Q: What are the two sequences?

A: The target, an HNH endonuclease family protein from Enterobacteriaceae: MPFDSVINQINQHADNSGFIAALDEDLYEPRPNQVNLIKAILLRLDMEQQDESVIKTYTGRITIEHILPQALVNEYWINRFQPQEHVYWLHKIGNLTLISGSKNSEAQHYDFIKKKSIYEKLNSKSSFDLTKDVCNSSEWGLAELKMRHEKNENAIEEALVGLTYLKSSTRNNVAVELSKS

The starting antibody Fv: VH: DVQLQESGPSLVKPSQTLSLTCSVTGDSIRYLDVSWIRKFPGNRLEYMGYVDILGLADYNPSLKSRISITRDTSKNQYYLDLNSVTTEDTATYYCANLKRNYWGQGTLVTVSA VL: DIVLTQSPATLSVTPGNSVSLSCRASQSVGYFFHWYQQKSHESPRLLIKAILLRMSGIPSRFSGSGSGTDFTLSINSVETEDFGMYFCQQSNEDTDTFGGGTKLEIK

Folding the sequences together gives this model.
């Protein structure tokens, strides 16, 4: 499905609290249609944070990143999340972001400090403002996740109400990459 | 409170198309996804496919050549079409939102000459 | 497709005793693994999502555990209302699959 078509469908839900409530549920699923929907939502969030003086393009492979990792094995995360909190928040919009390139399987469970270092390196090559915002935190636990979750839901709600239009060139460039996880 | 209800024929002849409707009350289907699941005699469950909140369908590969799942948001309904049925398609058919645990009551469809 | 193998096919238990139901996946499914209950003449209902998260309204005698390819549904002190079919389900691949079911019946 083209990115513009997905964005148009999201924008058609403006002023609809039912759609926002649906976004509050588990968002990530590995199915291709759901992965494309998640990427479109996260790209829309990234576009809301763009500096209008900078034109950027989304090219190459785009990967959905879990900040709190799917495997709860590193003591950093074990010490900050109970198992039930991990399961509840893992797939929420507050825990999802974008990175460029293929995800390294070992990196999936790195602590936040090492993840942050990787995100900053990737951001120097590919600019996701959504991910740069994560790097502004010194640590990442339940409080930071909840704050980001609320921030992301508020930002999507504002975008759907029609407060901001995507730049045409940004939207066109993304359409090539949505079919990849 | 969201309710799902399957409707359609209880008897279909081999080689015909099985067509079912899932009617939804209590919320707009613009905000729900729906899966179709069937239960064969002998209690085996099979996931058939789903349609998401954008109206995009995804299908079990074993059925992909003969299945269609669609929706009409103005009628608040989902539709299942299964082409070229055989007696092996005899099952109870459910529509469901799996994430929120909403299930229809199920409708038995028998495929018989 | 990911094959889910449930065992045993039938489990007979006296009410008040505890049981464990097993489900094995042909490959790792991460947390995309769920347990359903279906009583006679009812629709399935989700009991436990993501291995261990009990759904609202499900009694605390139900619990899930496991990781990788091996998963267990435990029922402490089985009650008469618990008899019926239990299915595992995975949602880690493009196509969801269900296990063949375990029938929990009175001994």
């Amino acid at each position: 499905m083209p990115f513009d078509s997905v964005i148009n469908q999201i924008n058609q839900h403006a002023d609809n609290s039912g759609f926002i409530a649906a976004l509050d549920e588990d968002l990530y699923e590995p199915r291709p249609n759901q992965v494309n929907l998640i990427k479109a939502i996260l790209l829309r969030l990234d576009m809301e944070q763009q500096d209008e003086s900078v034109i950027k393009t989304y090219t190459g492979r785009i990967t959905i990143e879990h900040i709190l990792p799917q495997a709860l094995v590193n003591e950093y995360w074990i010490n900050r999340f109970q198992p039930q909190e991990h399961v509840y928040w893992l797939h929420k919009i507050g825990n999802l972001t974008l990175i460029s390139g293929s995800k390294n399987s070992e990196a999936q469970h790195y602590d936040f400090i090492k993840k942050k270092s990787i995100y900053e390196k990737l951001n120097s090559k590919s600019s996701f403002d959504l991910t740069k915002d994560v790097c502004n935190s010194s640590e990442w636990g339940l409080a930071e996740l909840k704050m980001r979750h609320e921030k992301n839901e508020n930002a999507i709600e504002e975008a759907l109400v029609g407060l901001t239009y995507l730049k045409s060139s940004t939207r066109n460039n993304v359409a090539v990459e949505l079919s990849k996880s | 409170d969201v309710q799902l209800q399957e409707s359609g024929p209880s008897l279909v002849k081999p080689s015909q198309t099985l067509s079912l409707t899932c009617s939804v009350t209590g919320d707009s289907i613009r905000y729900l996804d729906v899966s179709w699941i069937r239960k064969f005699p002998g209690n085996r469950l099979e996931y058939m496919g789903y349609v998401d909140i954008l109206g995009l369908a995804d299908y079990n590969p074993s059925l992909k050549s003969r299945i269609s799942i669609t929706r009409d948001t103005s009628k608040n309904q989902y539709y299942l079409d299964l082409n070229s049925v055989t007696t092996e398609d005899t099952a109870t058919y459910y529509c469901a939102n799996l994430k929120r645990n909403y299930w229809g009551q199920g409708t038995l469809v028998t495929v018989s000459a | 497709d990911i094959v889910l193998t449930q065992s045993p096919a039938t489990l007979s238990v006296t009410p008040g005793n505890s049981v464990s139901l097993s489900c094995r996946a042909s490959q790792s499914v991460g947390y995309f693994f769920h347990w359903y209950q279906q009583k006679s003449h009812e629709s399935p209902r989700l009991l436990i999502k993501a291995i261990l998260l009990r759904m609202s309204g499900i009694p605390s005698r139900f619990s899930g555990s496991g990781s990788g390819t091996d998963f267990t549904l435990s029922i402490n002190s089985v009650e008469t209302e618990d008899f019926g079919m239990y299915f595992c389900q995975q949602s880690n691949e493009d196509t969801d699959t269900f296990g063949g079911g375990t029938k929990l019946e009175i001994k």

Numbering is sequential along each chain. Binder residues are marked heavy or light; the rest are the target's. All structures and binding effects here are predictions, not experimental findings.

Q: Where is the site?

A: The heavy chain covers a helical patch around H13, F19 and L37, and the light chain another around V87. Between them runs a loop bearing charged E25, D26, E29 and R31.

Q: Any binding penalty from heavy Y50S with light A50L?

A: Yes, a predicted penalty. Heavy Y50 in CDR-H2 lies against R31, while light A50 in CDR-L2 grazes V87. Serine may leave a gap, or leucine crowd its neighbours, but the variant has no reliable pose to inspect.

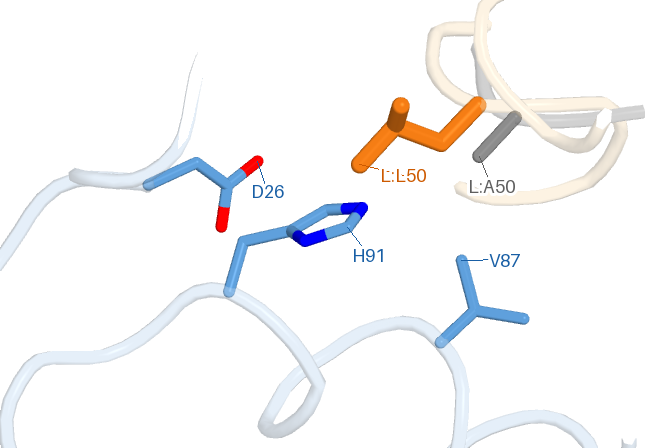
Light A50L near D26, V87 and H91, with the old side chain gray, the new orange and target residues blue. The close-ups each come from a single predicted structure, whose polar contacts are dashed; the text follows the consensus of the predictions, so the two can differ.

Q: Does binding get worse or better with light L53F/N92L?

A: Worse, the prediction says. Light L53 rests on V87, and light N92 in CDR-L3 brushes P30. Greater bulk or hydrophobicity may fit poorly, though the new contacts are uncertain.

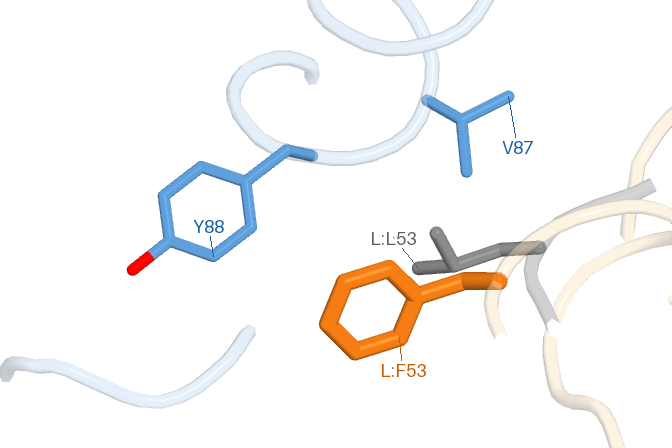
Light L53F near V87 and Y88.

Q: Does heavy L56I with light L52R leave affinity intact?

A: No, predicted affinity drops. Heavy L56 contacts M1, and light L52 covers Q84 and V87. Arginine may suit that valine badly, but without a dependable pose neither mutation can be blamed.

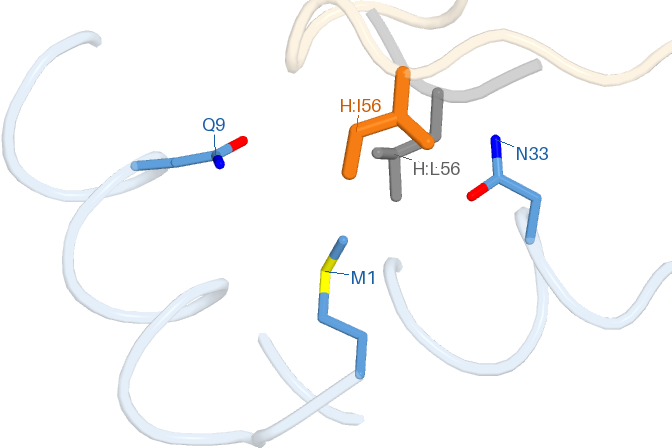
Heavy L56I near M1, Q9 and N33.

Q: Tighter or looser after heavy R30F/A57S?

A: Tighter in the model, making this the reference. In CDR-H1, heavy R30's hydrogen bond to the Q12 backbone gives way to phenylalanine skimming G18. Heavy position 57 loses its backbone bond to N33, and heavy Y31 loses contacts too, so the contacts don't explain the gain.

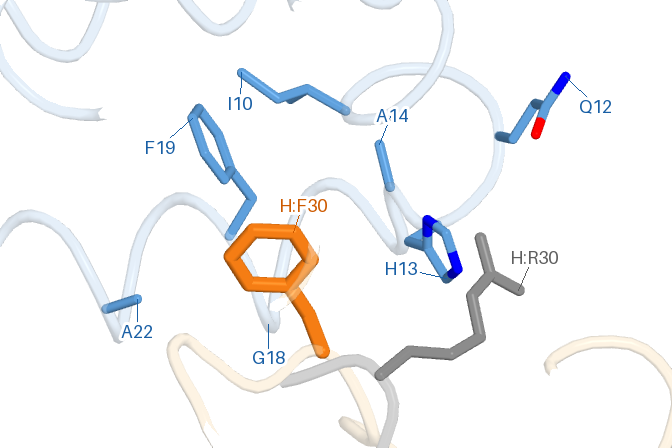
Heavy R30F near Q12, H13, G18 and F19.

Q: Any penalty from heavy F30T with light N92G/D94S?

A: None predicted, and no bonus either, so the reference stays. Heavy T30 grazes H13 instead of G18, light G92 still brushes P30, and light S94 gives up P32. Heavy Y31 regains G18, perhaps compensating.

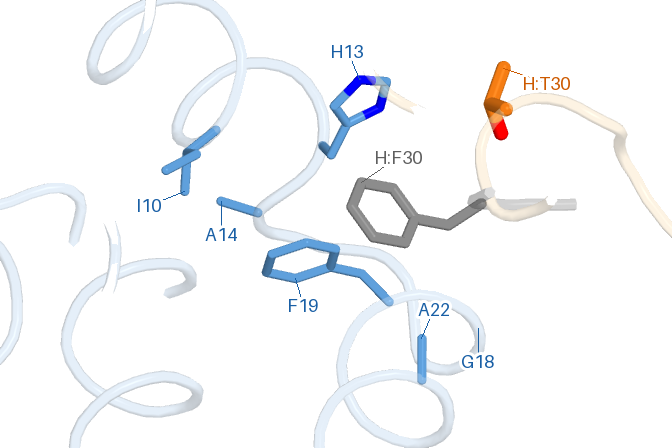
Heavy F30T near H13, G18 and F19.

Q: Worse or better with heavy L56Q and light E93S?

A: Better, by prediction, and both carry forward. Heavy Q56 keeps M1 and adds a backbone hydrogen bond to N33, while light position 93 stays marginal beside R31. Heavy Y31 gains F19 and a bond to the H13 backbone. Those additions may account for it.

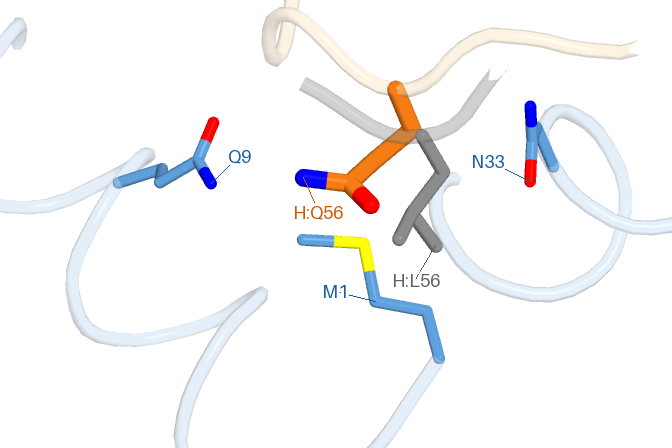
Heavy L56Q near M1, Q9 and N33.

Q: Is affinity intact after heavy I53Y/Q56L with light L52S?

A: No, predicted affinity falls sharply, and no trustworthy pose emerges. In the reference, heavy I53 sits on L37, heavy Q56 on M1 and light L52 on Q84 and V87. Tyrosine may be too large, or serine too small.

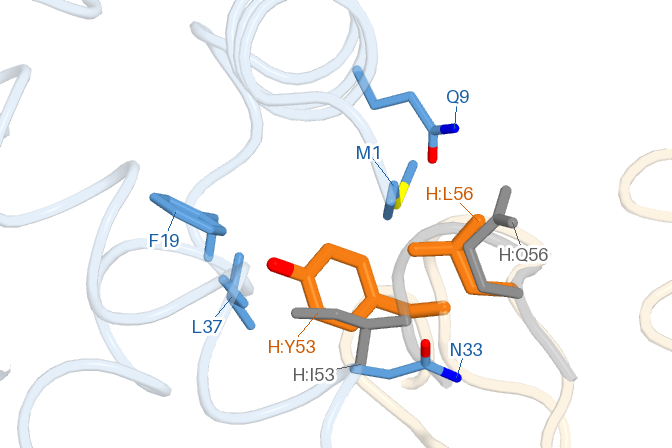
Heavy I53Y/Q56L near M1, N33 and L37, with the variant laid onto the earlier pose.

Q: Tighter or looser after heavy D52N/Q56L with light N92G?

A: Tighter, as computed, and this becomes the reference. Heavy position 52 trades its hydrogen bond to N33 for glancing contacts with N33, Q34 and L37. Heavy L56 lies against M1 and N33, and light G92 stays marginal. New bonds from heavy Y50 to Q34 and heavy D58 to N33 suggest a better polar network.

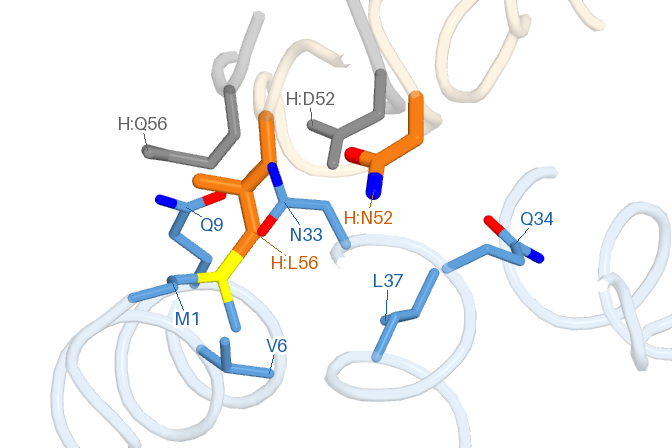
Heavy D52N/Q56L near M1, N33, Q34 and L37.

Q: Any penalty from heavy L54I/K99R/N101G?

A: None; it's a predicted bonus, and all three carry forward. Heavy I54 adds Q9 and H13 to leucine's I10 and L37. In CDR-H3, heavy R99 keeps the E29 salt bridge and the bond to D26's backbone, while heavy position 101 remains off the target. Heavy Y31 and Y50 gain bonds to the target backbone, so credit is hard to assign.

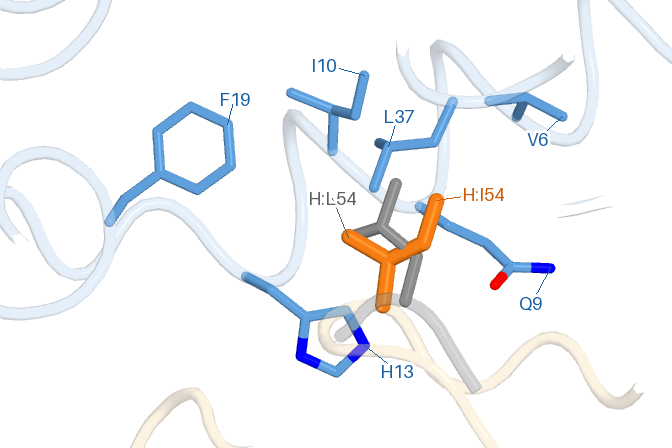
Heavy L54I near Q9, I10, H13 and L37.

Q: Worse or better with heavy I54L and light F32K/I51V?

A: Worse, the model indicates. Heavy L54 exchanges Q9 and H13 for V6. In CDR-L1, light F32 spans Y28, E29, P30 and H91; lysine keeps H91 and bonds to Y28's backbone, possibly a poor trade here. Light position 51 has no lasting contact either way.

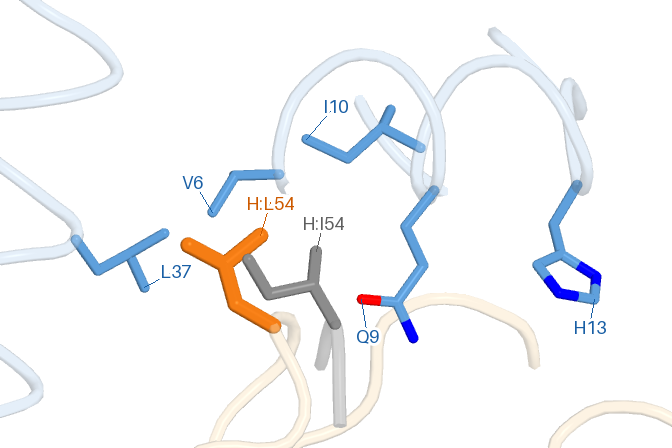
Heavy I54L near V6, Q9, H13 and L37.

Q: Is affinity intact after heavy I54L with light F32K/D94K?

A: No, the computed drop is large. Heavy L54 holds only L37, and light K32 behaves as before. Light D94 rests on P32, whereas lysine merely skims P30, R31 and P32. Its positive charge may be unwelcome beside R31.

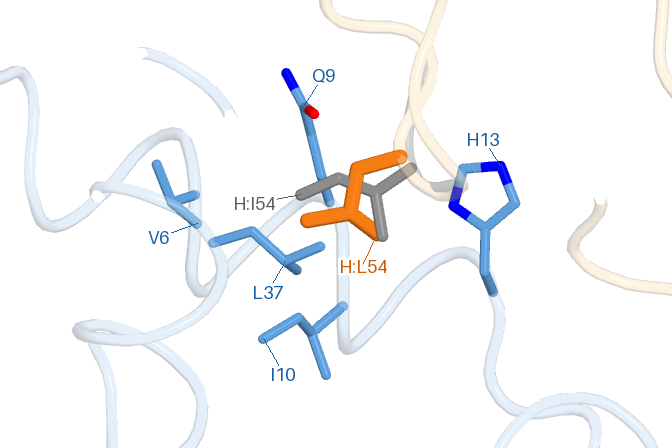
Heavy I54L near I10, H13 and L37.

Q: Tighter or looser after heavy I54L/R99K with light F32K?

A: Looser, by prediction. Heavy L54 meets V6, F19 and L37, light K32 again bonds to Y28, and heavy K99 preserves arginine's links to D26 and E29. Lost bonds from heavy Y31 and Y50 to the D15 and Q34 backbones may matter.

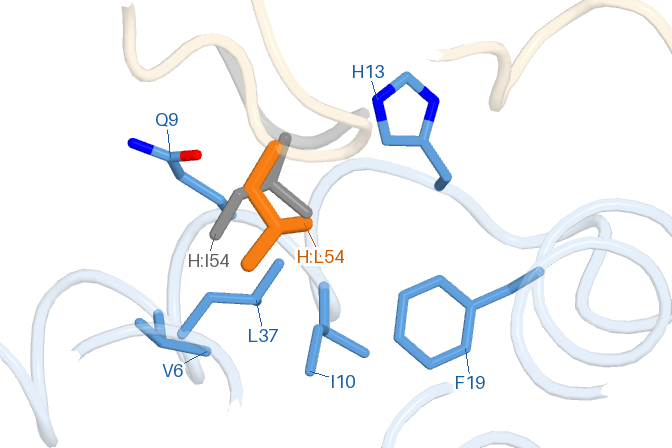
Heavy I54L near V6, F19 and L37.

Q: Any penalty from heavy V34M/I54L/R99K?

A: Yes, a modelled penalty. Heavy position 34 stays off the target, heavy L54 swaps I10 and H13 for M1 and V6, and heavy K99 retains its partners. The contacts offer no clear cause.

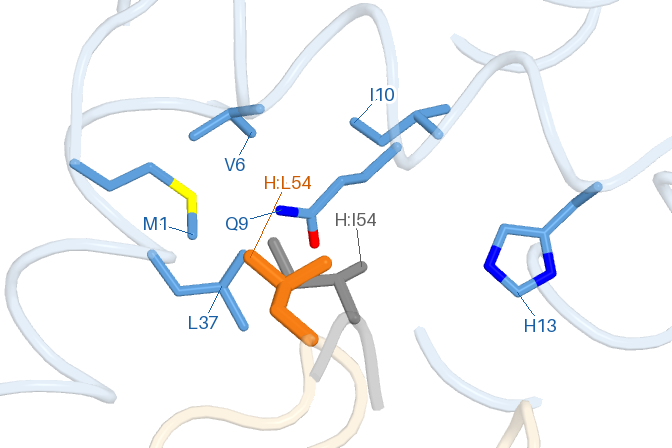
Heavy I54L near M1, V6, Q9 and L37.

Q: Worse or better with heavy Y31D/Y50H/N52F?

A: Far worse, as predicted binding goes. Heavy D31 touches A22 in place of H13, D15, G18 and F19. Heavy H50 keeps R31 but loses the Q34 bond, and heavy F52 packs against N33 and Q34 without asparagine's bond to N33. Heavy Y47 and D58 lose bonds too, suggesting a disrupted polar network.

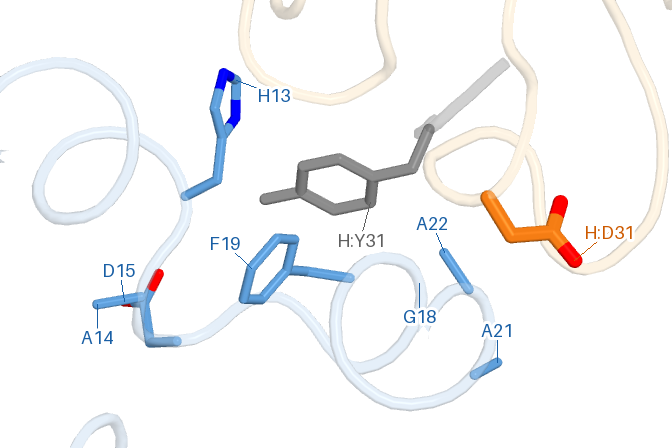
Heavy Y31D near H13, D15, F19 and A22.

Q: Is affinity intact after heavy D58T with light F32Q/L52N?

A: No, expected affinity drops. Heavy T58 keeps one bond to N33 but loses the packing and backbone bond. Light Q32 abandons the Y28 region for Q70, and light N52 leaves Q84 and V87. Smaller polar groups probably cover these surfaces less well.

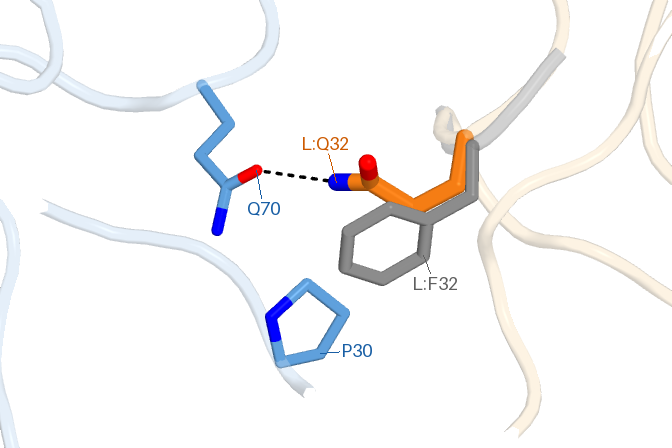
Light F32Q near P30 and Q70, with the old binder laid onto the new pose.

Q: Tighter or looser after heavy Y31L/I54L with light F32K?

A: Tighter in the model, giving a new reference. Heavy L31 loses tyrosine's hold on the target, heavy L54 contacts V6 and L37, and light K32 bonds to Y28's backbone. Heavy F30 gains H13, heavy L32 gains F19, and heavy D33 bonds to Q34, although heavy R100 loses its E25 salt bridge. The other two mutations also appear in weaker variants, so heavy Y31L may help by letting CDR-H1 resettle.

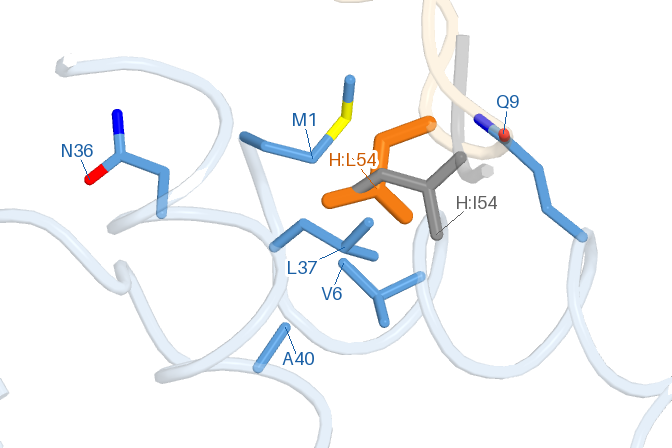
Heavy I54L near V6 and L37, with the old binder laid onto the new pose.

Q: Any penalty from heavy F30R/R99K with light K32R?

A: Yes, a large predicted penalty, and the pose moves. Heavy R30 leaves H13, G18 and F19 for A22 and a salt bridge with E25. Heavy K99 loses the L27 backbone bond, while light R32 adds a bond to H91. The new polar links apparently cannot offset the lost packing and lost bonds to Q34.

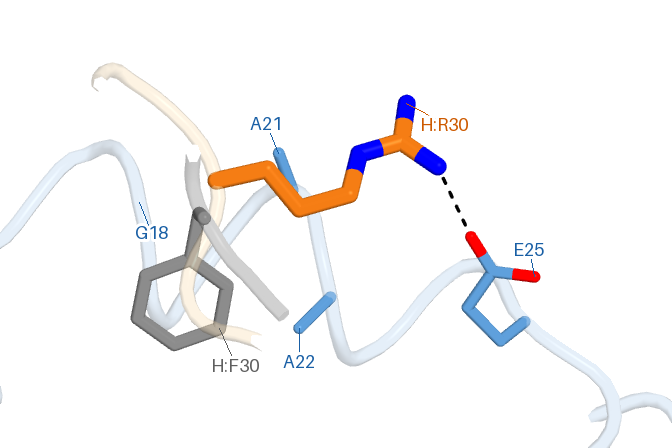
Heavy F30R near G18, A22 and E25, with the old binder laid onto the new pose.

Q: Which design is best overall?

A: The one from trial 16, with a confident modelled interface and far better predicted binding than the start. It carries heavy R30F/Y31L/D52N/A57S/K99R/N101G and light F32K/N92G/E93S.

Its sequence: VH: DVQLQESGPSLVKPSQTLSLTCSVTGDSIFLLDVSWIRKFPGNRLEYMGYVNILGLSDYNPSLKSRISITRDTSKNQYYLDLNSVTTEDTATYYCANLRRGYWGQGTLVTVSA VL: DIVLTQSPATLSVTPGNSVSLSCRASQSVGYKFHWYQQKSHESPRLLIKAILLRMSGIPSRFSGSGSGTDFTLSINSVETEDFGMYFCQQSGSDTDTFGGGTKLEIK

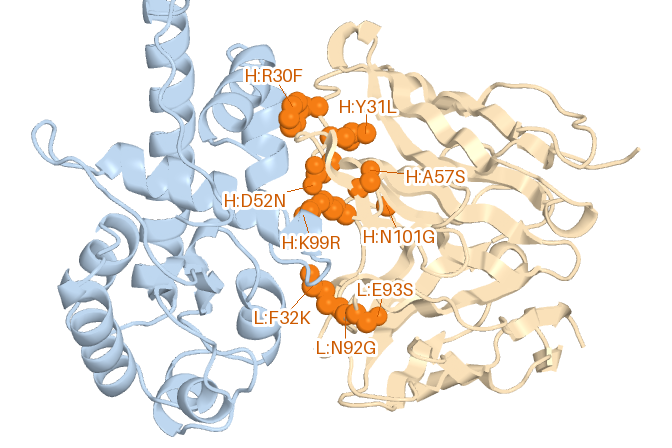
The final complex, target pale blue and binder pale orange, with side chains that differ from the start as orange spheres.

Q: What does this target want from a binder?

A: The predictions favor hydrophobic cover on the helices: heavy F30 and L32 over F19, heavy I53 and L54 on L37, heavy L56 on M1, and light Y31, L52 and L53 around V87. N33 and Q34 suit hydrogen-bonding partners, namely heavy D33, Y50, N52, S57 and D58. The charged loop suits opposite charges: heavy R99 at E29, light K49 at E25 and light D96 at R31. Light K32 can bond to Y28's backbone, though its benefit depends on context.

They disfavor polar replacements for light L52, smaller residues at heavy position 50, lysine at light position 94, and reverting heavy F30 or R99. Because mutations come in groups, each of these warnings is an inference.